Fitting a minibinder to a gastropod Kazal-like protein

How does a small helical protein hold on to a surface that is partly oily and partly charged? That was the problem posed by this site on a Kazal-like domain-containing protein from Gastropoda, where helices presented leucines and phenylalanines among acidic and basic side chains. Covering hydrocarbon is generally favorable, but covering a charge costs it its water, and a partner has to repay that loss. Every structure and binding change described here was computed, and none was measured at the bench.

The target sequence: MNRLILLGLAFTAVNCQFDGLFSSFYCSRALDKDCNNYSKHEECGQNGITYRNRCEYTQARCQGTQTDIAHYGPCTAGSHTNNTIPGFDGDQAALDFLCVQLSHETCPSTVDQVCASDNVTYQNLCEYEKQKCTHRDLHIQNSGVCA

The starting binder, a 94-residue minibinder: GKLSKKQFNRLKRRKLRRLRRLKRRALRRLRRKGISKAKIAWFKKKFKNILKFAKEGFGKLKKIKKAKDQLKNFEKMSKFFVRAILYLAKQVAQ

In silico complex, binder last:
Amino acid sequence: MNRLILLGLAFTAVNCQFDGLFSSFYCSRALDKDCNNYSKHEECGQNGITYRNRCEYTQARCQGTQTDIAHYGPCTAGSHTNNTIPGFDGDQAALDFLCVQLSHETCPSTVDQVCASDNVTYQNLCEYEKQKCTHRDLHIQNSGVCA
Amino acid sequence: GKLSKKQFNRLKRRKLRRLRRLKRRALRRLRRKGISKAKIAWFKKKFKNILKFAKEGFGKLKKIKKAKDQLKNFEKMSKFFVRAILYLAKQVAQ
């Protein structure tokens, strides 16, 4: 049972804010990930916790933490009080959502190669995007094979 | 009170229609840019998944007790799914 219903994370049935993105299906997939396999992309929560990457933040949300983001980067003195970035707004959240889908998906066998910035030739865009999910600095260098 | 059943369903249909319009617009742009058939097919497949999540997510807003909060969450979720489709189109267009 959860012991985290205290301290500003309190939730009342009358004013309950529903977030449909945290359904049991979405969260079961998110909670199954090893966040240590995700590259470091720190975000400071309004709750004063530095999340190593979106993977950790999403898992916290699925486990009951109700916080938005104060700013990108690690928490510092004064970080958590004055700013709010909605936790599921922006391109990082959009990518994280798509990655939840990709993690349980078999990519097509179609050959439509892309060369990525790690000098790996990926069979197609789907395979590249799977790798980008855990390596967020990855980008496409050119269509076709790497030189 | 919360939105009537009729009001809720009308709003849900309107939000889903916006996502479908956005998909059609994105596809026209991708085809004009000469994006490969394989990438177009992958975009369409991912859009179907996004739409499935959107239908489920909007449907869960029925549980919210106040119409004001239902409307707020419809807008929040609509913006999120629009962003997801635009991001997908951007990735495919690279």

The binder met the target mainly through its second and third helices. Each design applied one or more swaps to the running best, which at first was this starting sequence.

The first design made the swap Tyr87Ala on the binder's third helix, where the tyrosine lay against the target's Asp91, Ala94, Leu95 and Leu98. Predicted affinity decreased sharply. No reliable bound arrangement emerged, probably because a methyl group could not cover the surface that the ring had spanned.

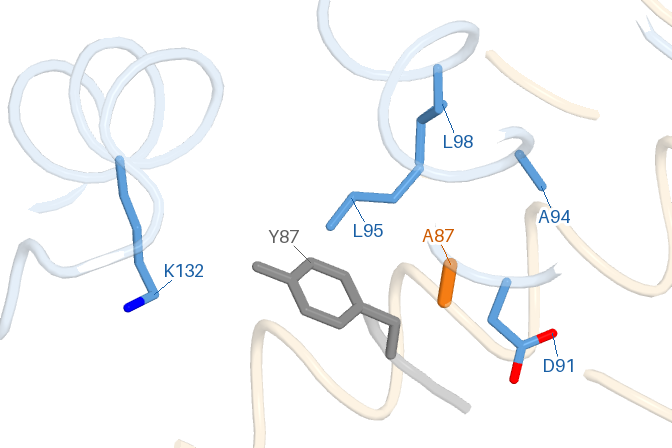
Tyr87Ala beside the target's Asp91, Ala94, Leu95 and Leu98, with the old side chain in gray, the new one in orange and target residues in blue. In every panel, a dashed line is a polar contact in that particular model; the discussion ignores those that don't recur across predictions.

The next design paired Lys39Arg on the second helix with Met77Phe on the third. The lysine had grazed the target's Asp112 and Leu125, while the methionine had no consistent partner. Predicted binding was essentially unchanged. The arginine formed a salt bridge with Asp112 and leaned on Leu125, and the phenylalanine met the target's Leu21, Phe22 and Phe25. The binder's Gln91, however, lost its hydrogen bond to the target's Glu129, which may have offset those gains.

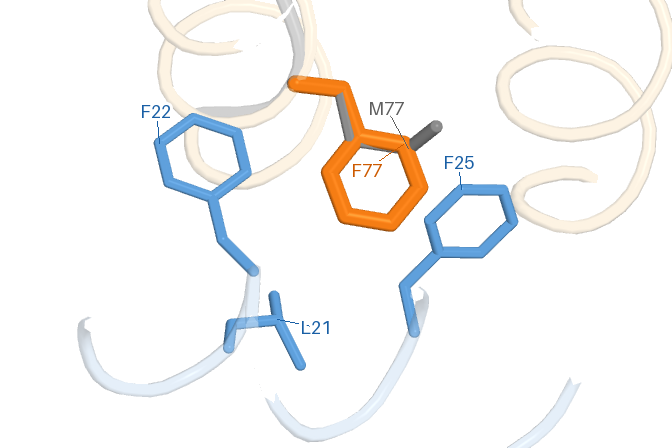
Met77Phe with the target's Leu21, Phe22 and Phe25, the old binder overlaid on the new pose.

Then came Phe53Tyr, Lys65Thr and Lys76Leu. The binder's Phe53, on the second helix, had rested on the target's Phe25 and Phe97. Its Lys65 sat in a loop with no lasting contact, and its Lys76 only brushed the target's Gln17. The set was predicted to be tolerated, without benefit. The tyrosine kept Phe97 but exchanged Phe25 for the target's Arg29 and Gln101, apparently an even trade, and the other new residues contributed little contact.

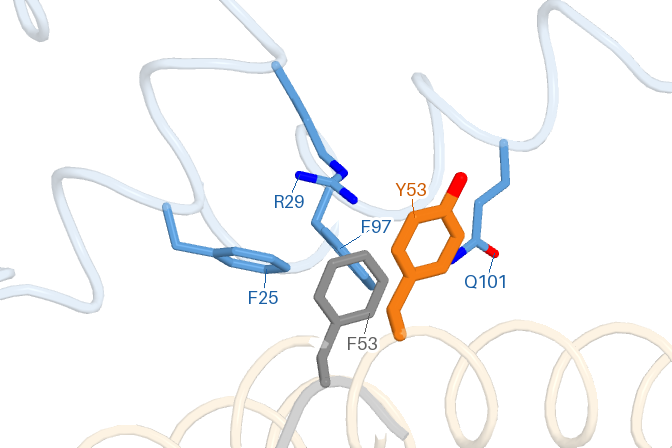
Phe53Tyr among the target's Phe25, Arg29, Phe97 and Gln101.

Phe53Asn, made alone, replaced that same ring on the target's Phe25 and Phe97 with a small amide. This was a better predicted binder and became the running best. The asparagine still touched both rings and added a hydrogen bond to the target's Arg29. The position lay where aromatic surface met a charge, and a compact, neutral polar group seemed able to serve both.

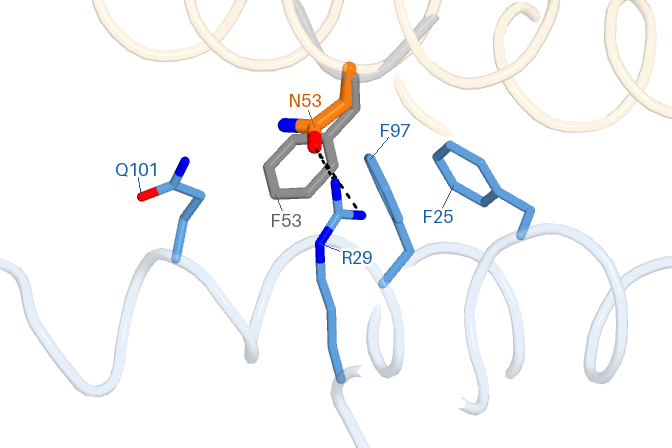
Phe53Asn near the target's Phe25, Arg29 and Phe97, the old binder overlaid on the new pose.

Ser36Arg, Asn53Asp and Phe80His followed together. The binder's loop residue Ser36 had hydrogen-bonded to the target's Asp112, Asn53 had the contacts just described, and Phe80, on the third helix, lay on the target's Phe97. Predicted binding was greatly reduced. The arginine and aspartate made salt bridges with the target's Asp112 and Arg29 respectively, but the aspartate left Phe25, and the histidine moved from Phe97 to the target's Phe22. Perhaps the new ion pairs could not repay the cost of putting charge and polarity beside aromatic surface, though no single swap could be blamed.

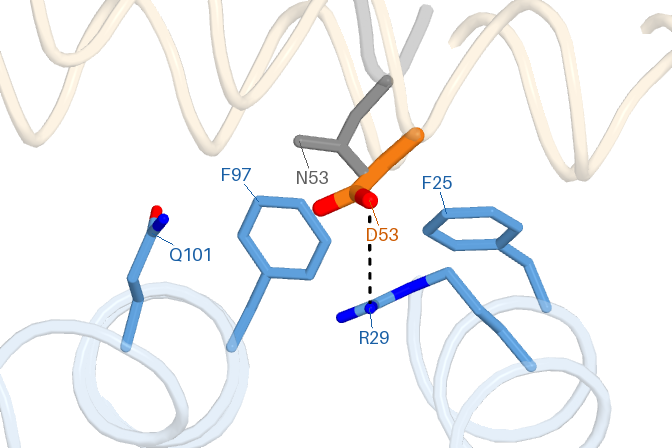
Asn53Asp with the target's Phe25, Arg29, Phe97 and Gln101.

Another design combined Lys46Gln, Leu71Ile and Ala84Val. The second-helix lysine had a salt bridge with the target's Glu105. On the third helix, the leucine made no regular contact and the alanine just reached the target's Ala94. Predicted affinity increased, and all three swaps entered the running best. The glutamine held Glu105 through a hydrogen bond, the isoleucine stayed clear, and the valine nestled against the target's Ala94, Phe97 and Leu98. Filling that hydrophobic space was a plausible explanation, but the valine was never tested alone.

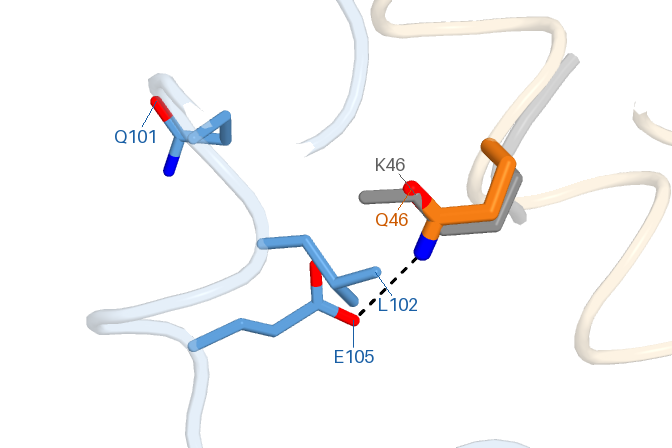
Lys46Gln beside the target's Gln101, Leu102 and Glu105.

Phe81Tyr, Val84Leu and Leu88Asn then altered the third helix. The binder's Phe81 had touched the target's Phe25 and Phe97, Val84 sat on Ala94, Phe97 and Leu98, and Leu88 skimmed Leu98. The combination was predicted to be severely damaging, and the binder found no dependable placement. The longer leucine may have crowded the interface, or the new polar groups may have suited their oily surroundings poorly.

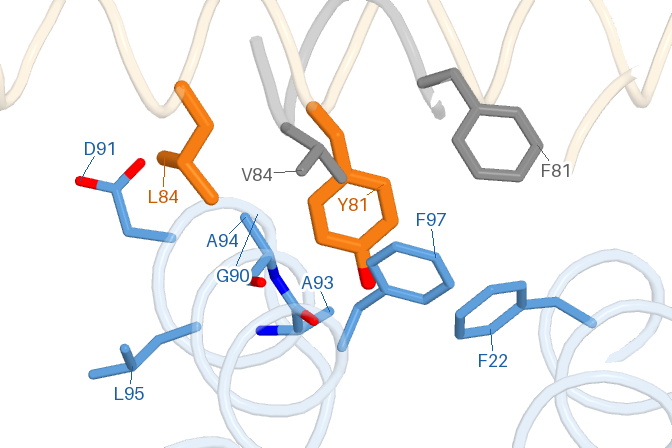
Phe81Tyr and Val84Leu near the target's Ala93, Ala94 and Phe97, the variant overlaid on the earlier pose.

Next were Glu56Asp and Phe80Asn. The binder's Glu56, on the second helix, had paired with the target's Arg29, and Phe80 by now contacted the target's Phe22, Ala93 and Phe97. The result was a poorer predicted binder. The aspartate, one carbon shorter, lost the salt bridge. The asparagine turned toward the target's Phe18 and Leu21 and hydrogen-bonded to the backbone of Gln17, while the binder's Ile50 came off the target's Leu98. Both the lost reach and the lost aromatic packing could have mattered.

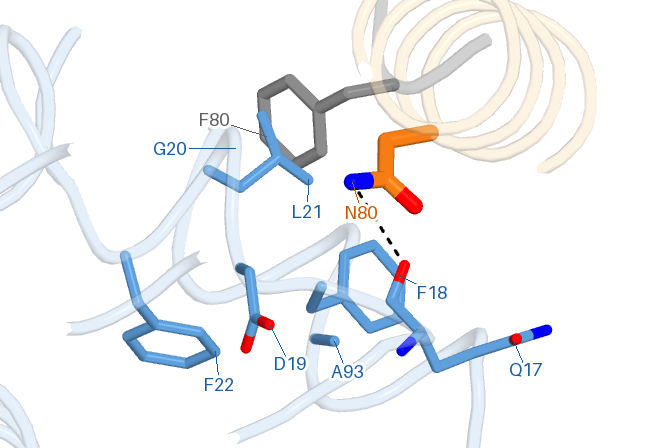
Phe80Asn with the target's Gln17, Phe18, Leu21, Phe22 and Ala93.

Ile50Val, Phe80Tyr and Val84Ile each added or removed a single heavy atom. The binder's Ile50, on the second helix, had touched the target's Leu98, Phe80 lay on Phe22, Ala93 and Phe97, and Val84 on Ala94, Phe97 and Leu98. Predicted affinity decreased. The binder shifted, leaving the valine on Phe97, the tyrosine on Ala93 alone and the isoleucine without Leu98. Contacts were rearranged elsewhere too, suggesting a fit sensitive to small changes in shape.

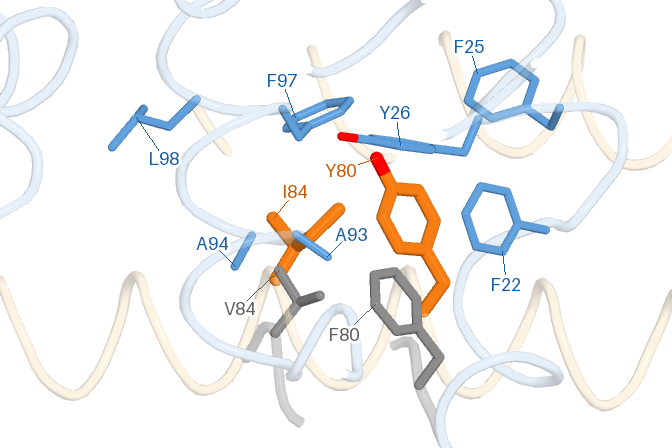
Phe80Tyr and Val84Ile against the target's Phe22, Ala93, Ala94, Phe97 and Leu98.

Leu88Ile moved the branch point of a binder side chain that had only skimmed the target's Leu98. Predicted binding stayed about level. The isoleucine settled onto Leu98 as the binder's Ile50 left it, so one contact may simply have replaced another.

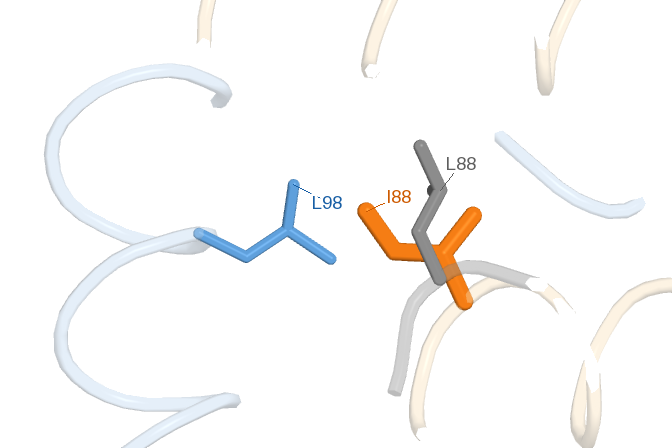
Leu88Ile next to the target's Leu98.

Lys60Phe and Gln91Lys came as a pair. The binder's Lys60, on the second helix, had lain along the target's Phe25, and its Gln91, on the third, had hydrogen-bonded to the target's Glu129. Together they reduced predicted binding. The phenylalanine merely kept the Phe25 contact. The new lysine touched Glu129 without the hydrogen bond and came close to the target's Lys132, so repulsion between like charges was a possible contributor.

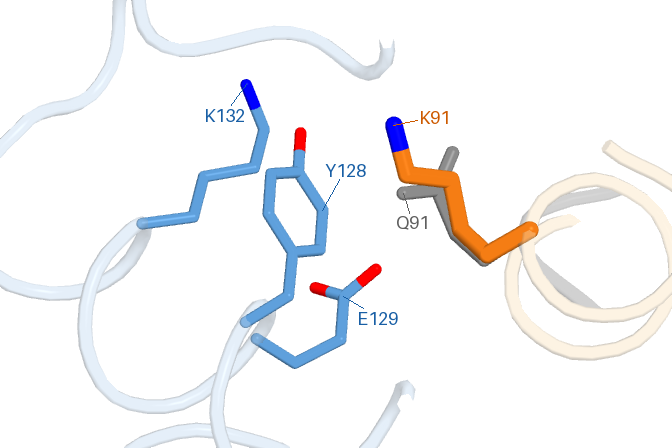
Gln91Lys near the target's Tyr128, Glu129 and Lys132.

Lys60Thr, Phe80Tyr and Gln91Met revisited binder positions that had engaged, respectively, the target's Phe25, the patch of Phe22, Ala93 and Phe97, and Glu129. These swaps were predicted to be damaging. The binder moved, the threonine lost contact, and the tyrosine lay on the target's Leu21 and Phe97. The methionine touched the target's Leu125 and Glu129 without a hydrogen bond. Both replacements for Gln91 had now dropped that bond in poorer designs, hinting at its value, though neither came alone.

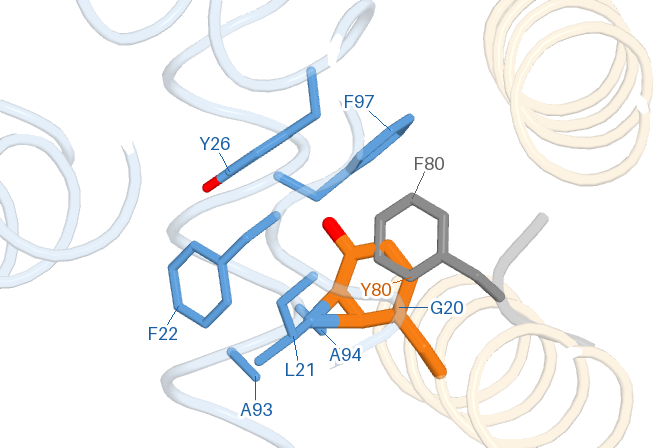
Phe80Tyr among the target's Leu21, Phe22, Ala93 and Phe97.

Another pairing was Phe81Tyr with Arg83His, on the third helix. The phenylalanine had touched the target's Phe25 and Phe97, and the arginine its Gly90. Predicted affinity held roughly steady. The tyrosine retained only Phe97, while the histidine hydrogen-bonded to the target's Gly90 backbone and Asp91. Since tyrosine could be accommodated here, suspicion for the earlier loss of a stable pose fell more on Val84Leu or Leu88Asn.

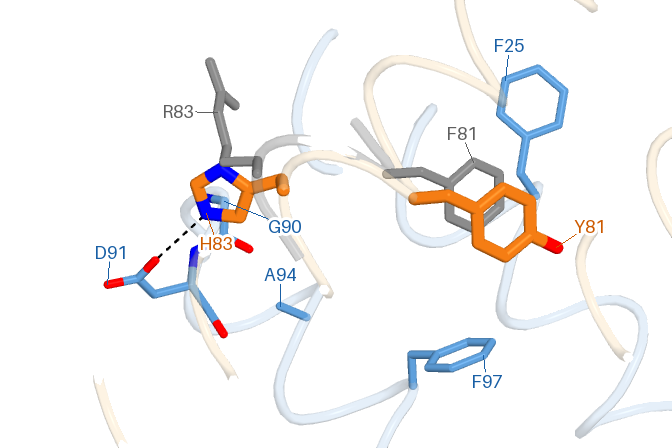
Arg83His and Phe81Tyr with the target's Phe25, Gly90, Asp91 and Phe97.

Arg83Tyr by itself put a ring where the binder's arginine had met the target's Gly90. The swap was predicted to be tolerated, with no real gain. The tyrosine kept Gly90 and reached the target's Phe11, so this position seemed to accept quite different chemistries.

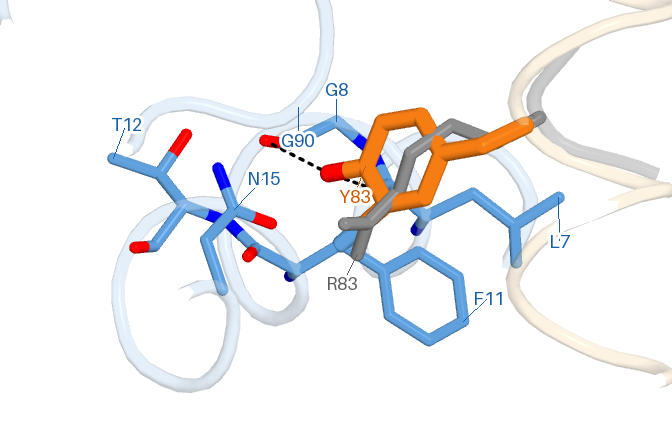
Arg83Tyr beside the target's Phe11 and Gly90.

Phe80Asn and Tyr87Asp replaced two third-helix rings, the first lying on the target's Phe22, Ala93 and Phe97, the second on Asp91, Ala94, Leu95 and Leu98. This was a far poorer predicted binder, with no trustworthy pose. Much hydrophobic surface was gone, and the aspartate would presumably have faced the like charge of the target's Asp91.

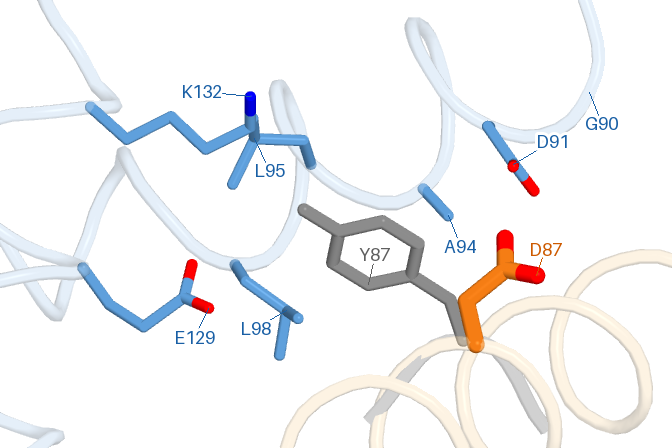
Tyr87Asp near the target's Asp91, Ala94, Leu95 and Leu98, the variant overlaid on the earlier pose.

Lys76Arg changed a third-helix residue that had only brushed the target's Gln17. Predicted binding was about the same. The arginine formed a salt bridge with the target's Asp19, but an ion pair on a loop, probably exposed to water, may be worth little.

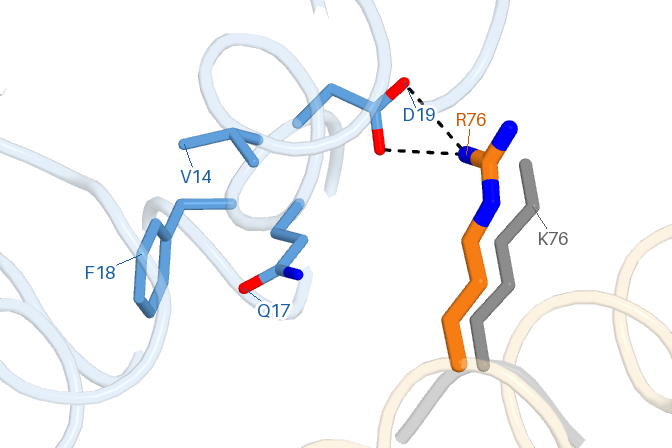
Lys76Arg with the target's Gln17, Phe18 and Asp19.

Ile50Met and Met77Phe were then combined. The binder's isoleucine had rested on the target's Leu98, and Met77 still lacked a consistent partner. The pair was predicted to be advantageous and became the running best. The new methionine lay on the target's Phe97, the phenylalanine covered Leu21, Phe22 and Phe25, and the binder's Leu88 closed onto Leu98. Broader hydrophobic coverage was the likely reason. Yet Met77Phe had brought no net gain alongside Lys39Arg, so the benefit may have depended on Ile50Met or on the swaps adopted in between.

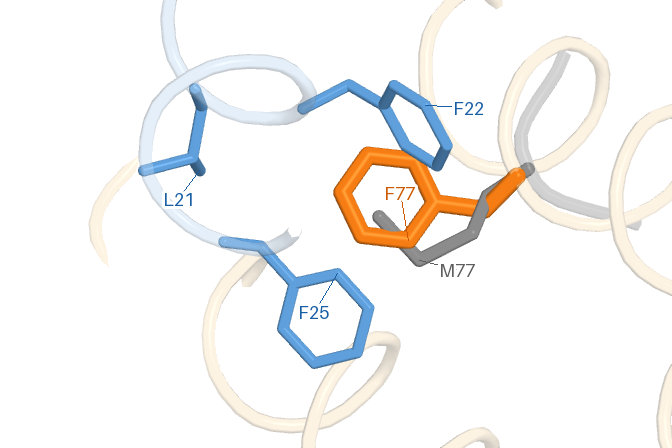
Met77Phe against the target's Leu21, Phe22 and Phe25.

That design was the best overall, a far better predicted binder than the start, with a confidently modelled interface. It carried Lys46Gln, Ile50Met, Phe53Asn, Leu71Ile, Met77Phe and Ala84Val.

Its sequence: GKLSKKQFNRLKRRKLRRLRRLKRRALRRLRRKGISKAKIAWFKKQFKNMLKNAKEGFGKLKKIKKAKDQIKNFEKFSKFFVRVILYLAKQVAQ

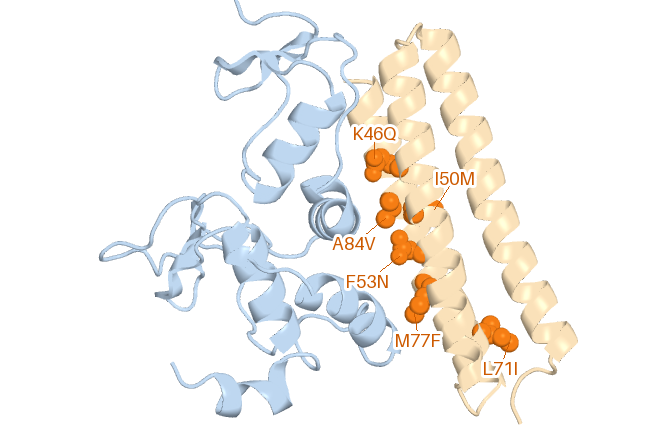
The final complex, with the target in pale blue, the binder in pale orange and side chains that differ from the start as orange spheres.

What, then, did this target want? The predictions favored continuous hydrophobic cover from its Leu21, Phe22 and Phe25 across to Ala94, Leu95, Phe97 and Leu98. On the binder, that meant tyrosine at 87, the clearest requirement, and phenylalanine at 80, with a compact valine at 84, an aromatic ring at 81 and an aliphatic residue at 88. Methionine at 50 and phenylalanine at 77 were favored as a pair. The binder's Trp42 lay on the target's Leu125 and Cys126, but was never varied.

Beside the target's charges, the predictions favored neutral amides on the binder: asparagine at 53 for Arg29 and, less certainly, glutamine at 46 for Glu105 and at 91 for Glu129. Binder positions 76 and 83 were permissive. The things to avoid were losing the ring at 87 and, judging from combined swaps, adding polarity at 80, enlarging 84, shortening the glutamate at 56 or placing a positive charge near the target's Lys132. Extra salt bridges were no dependable route to higher predicted affinity.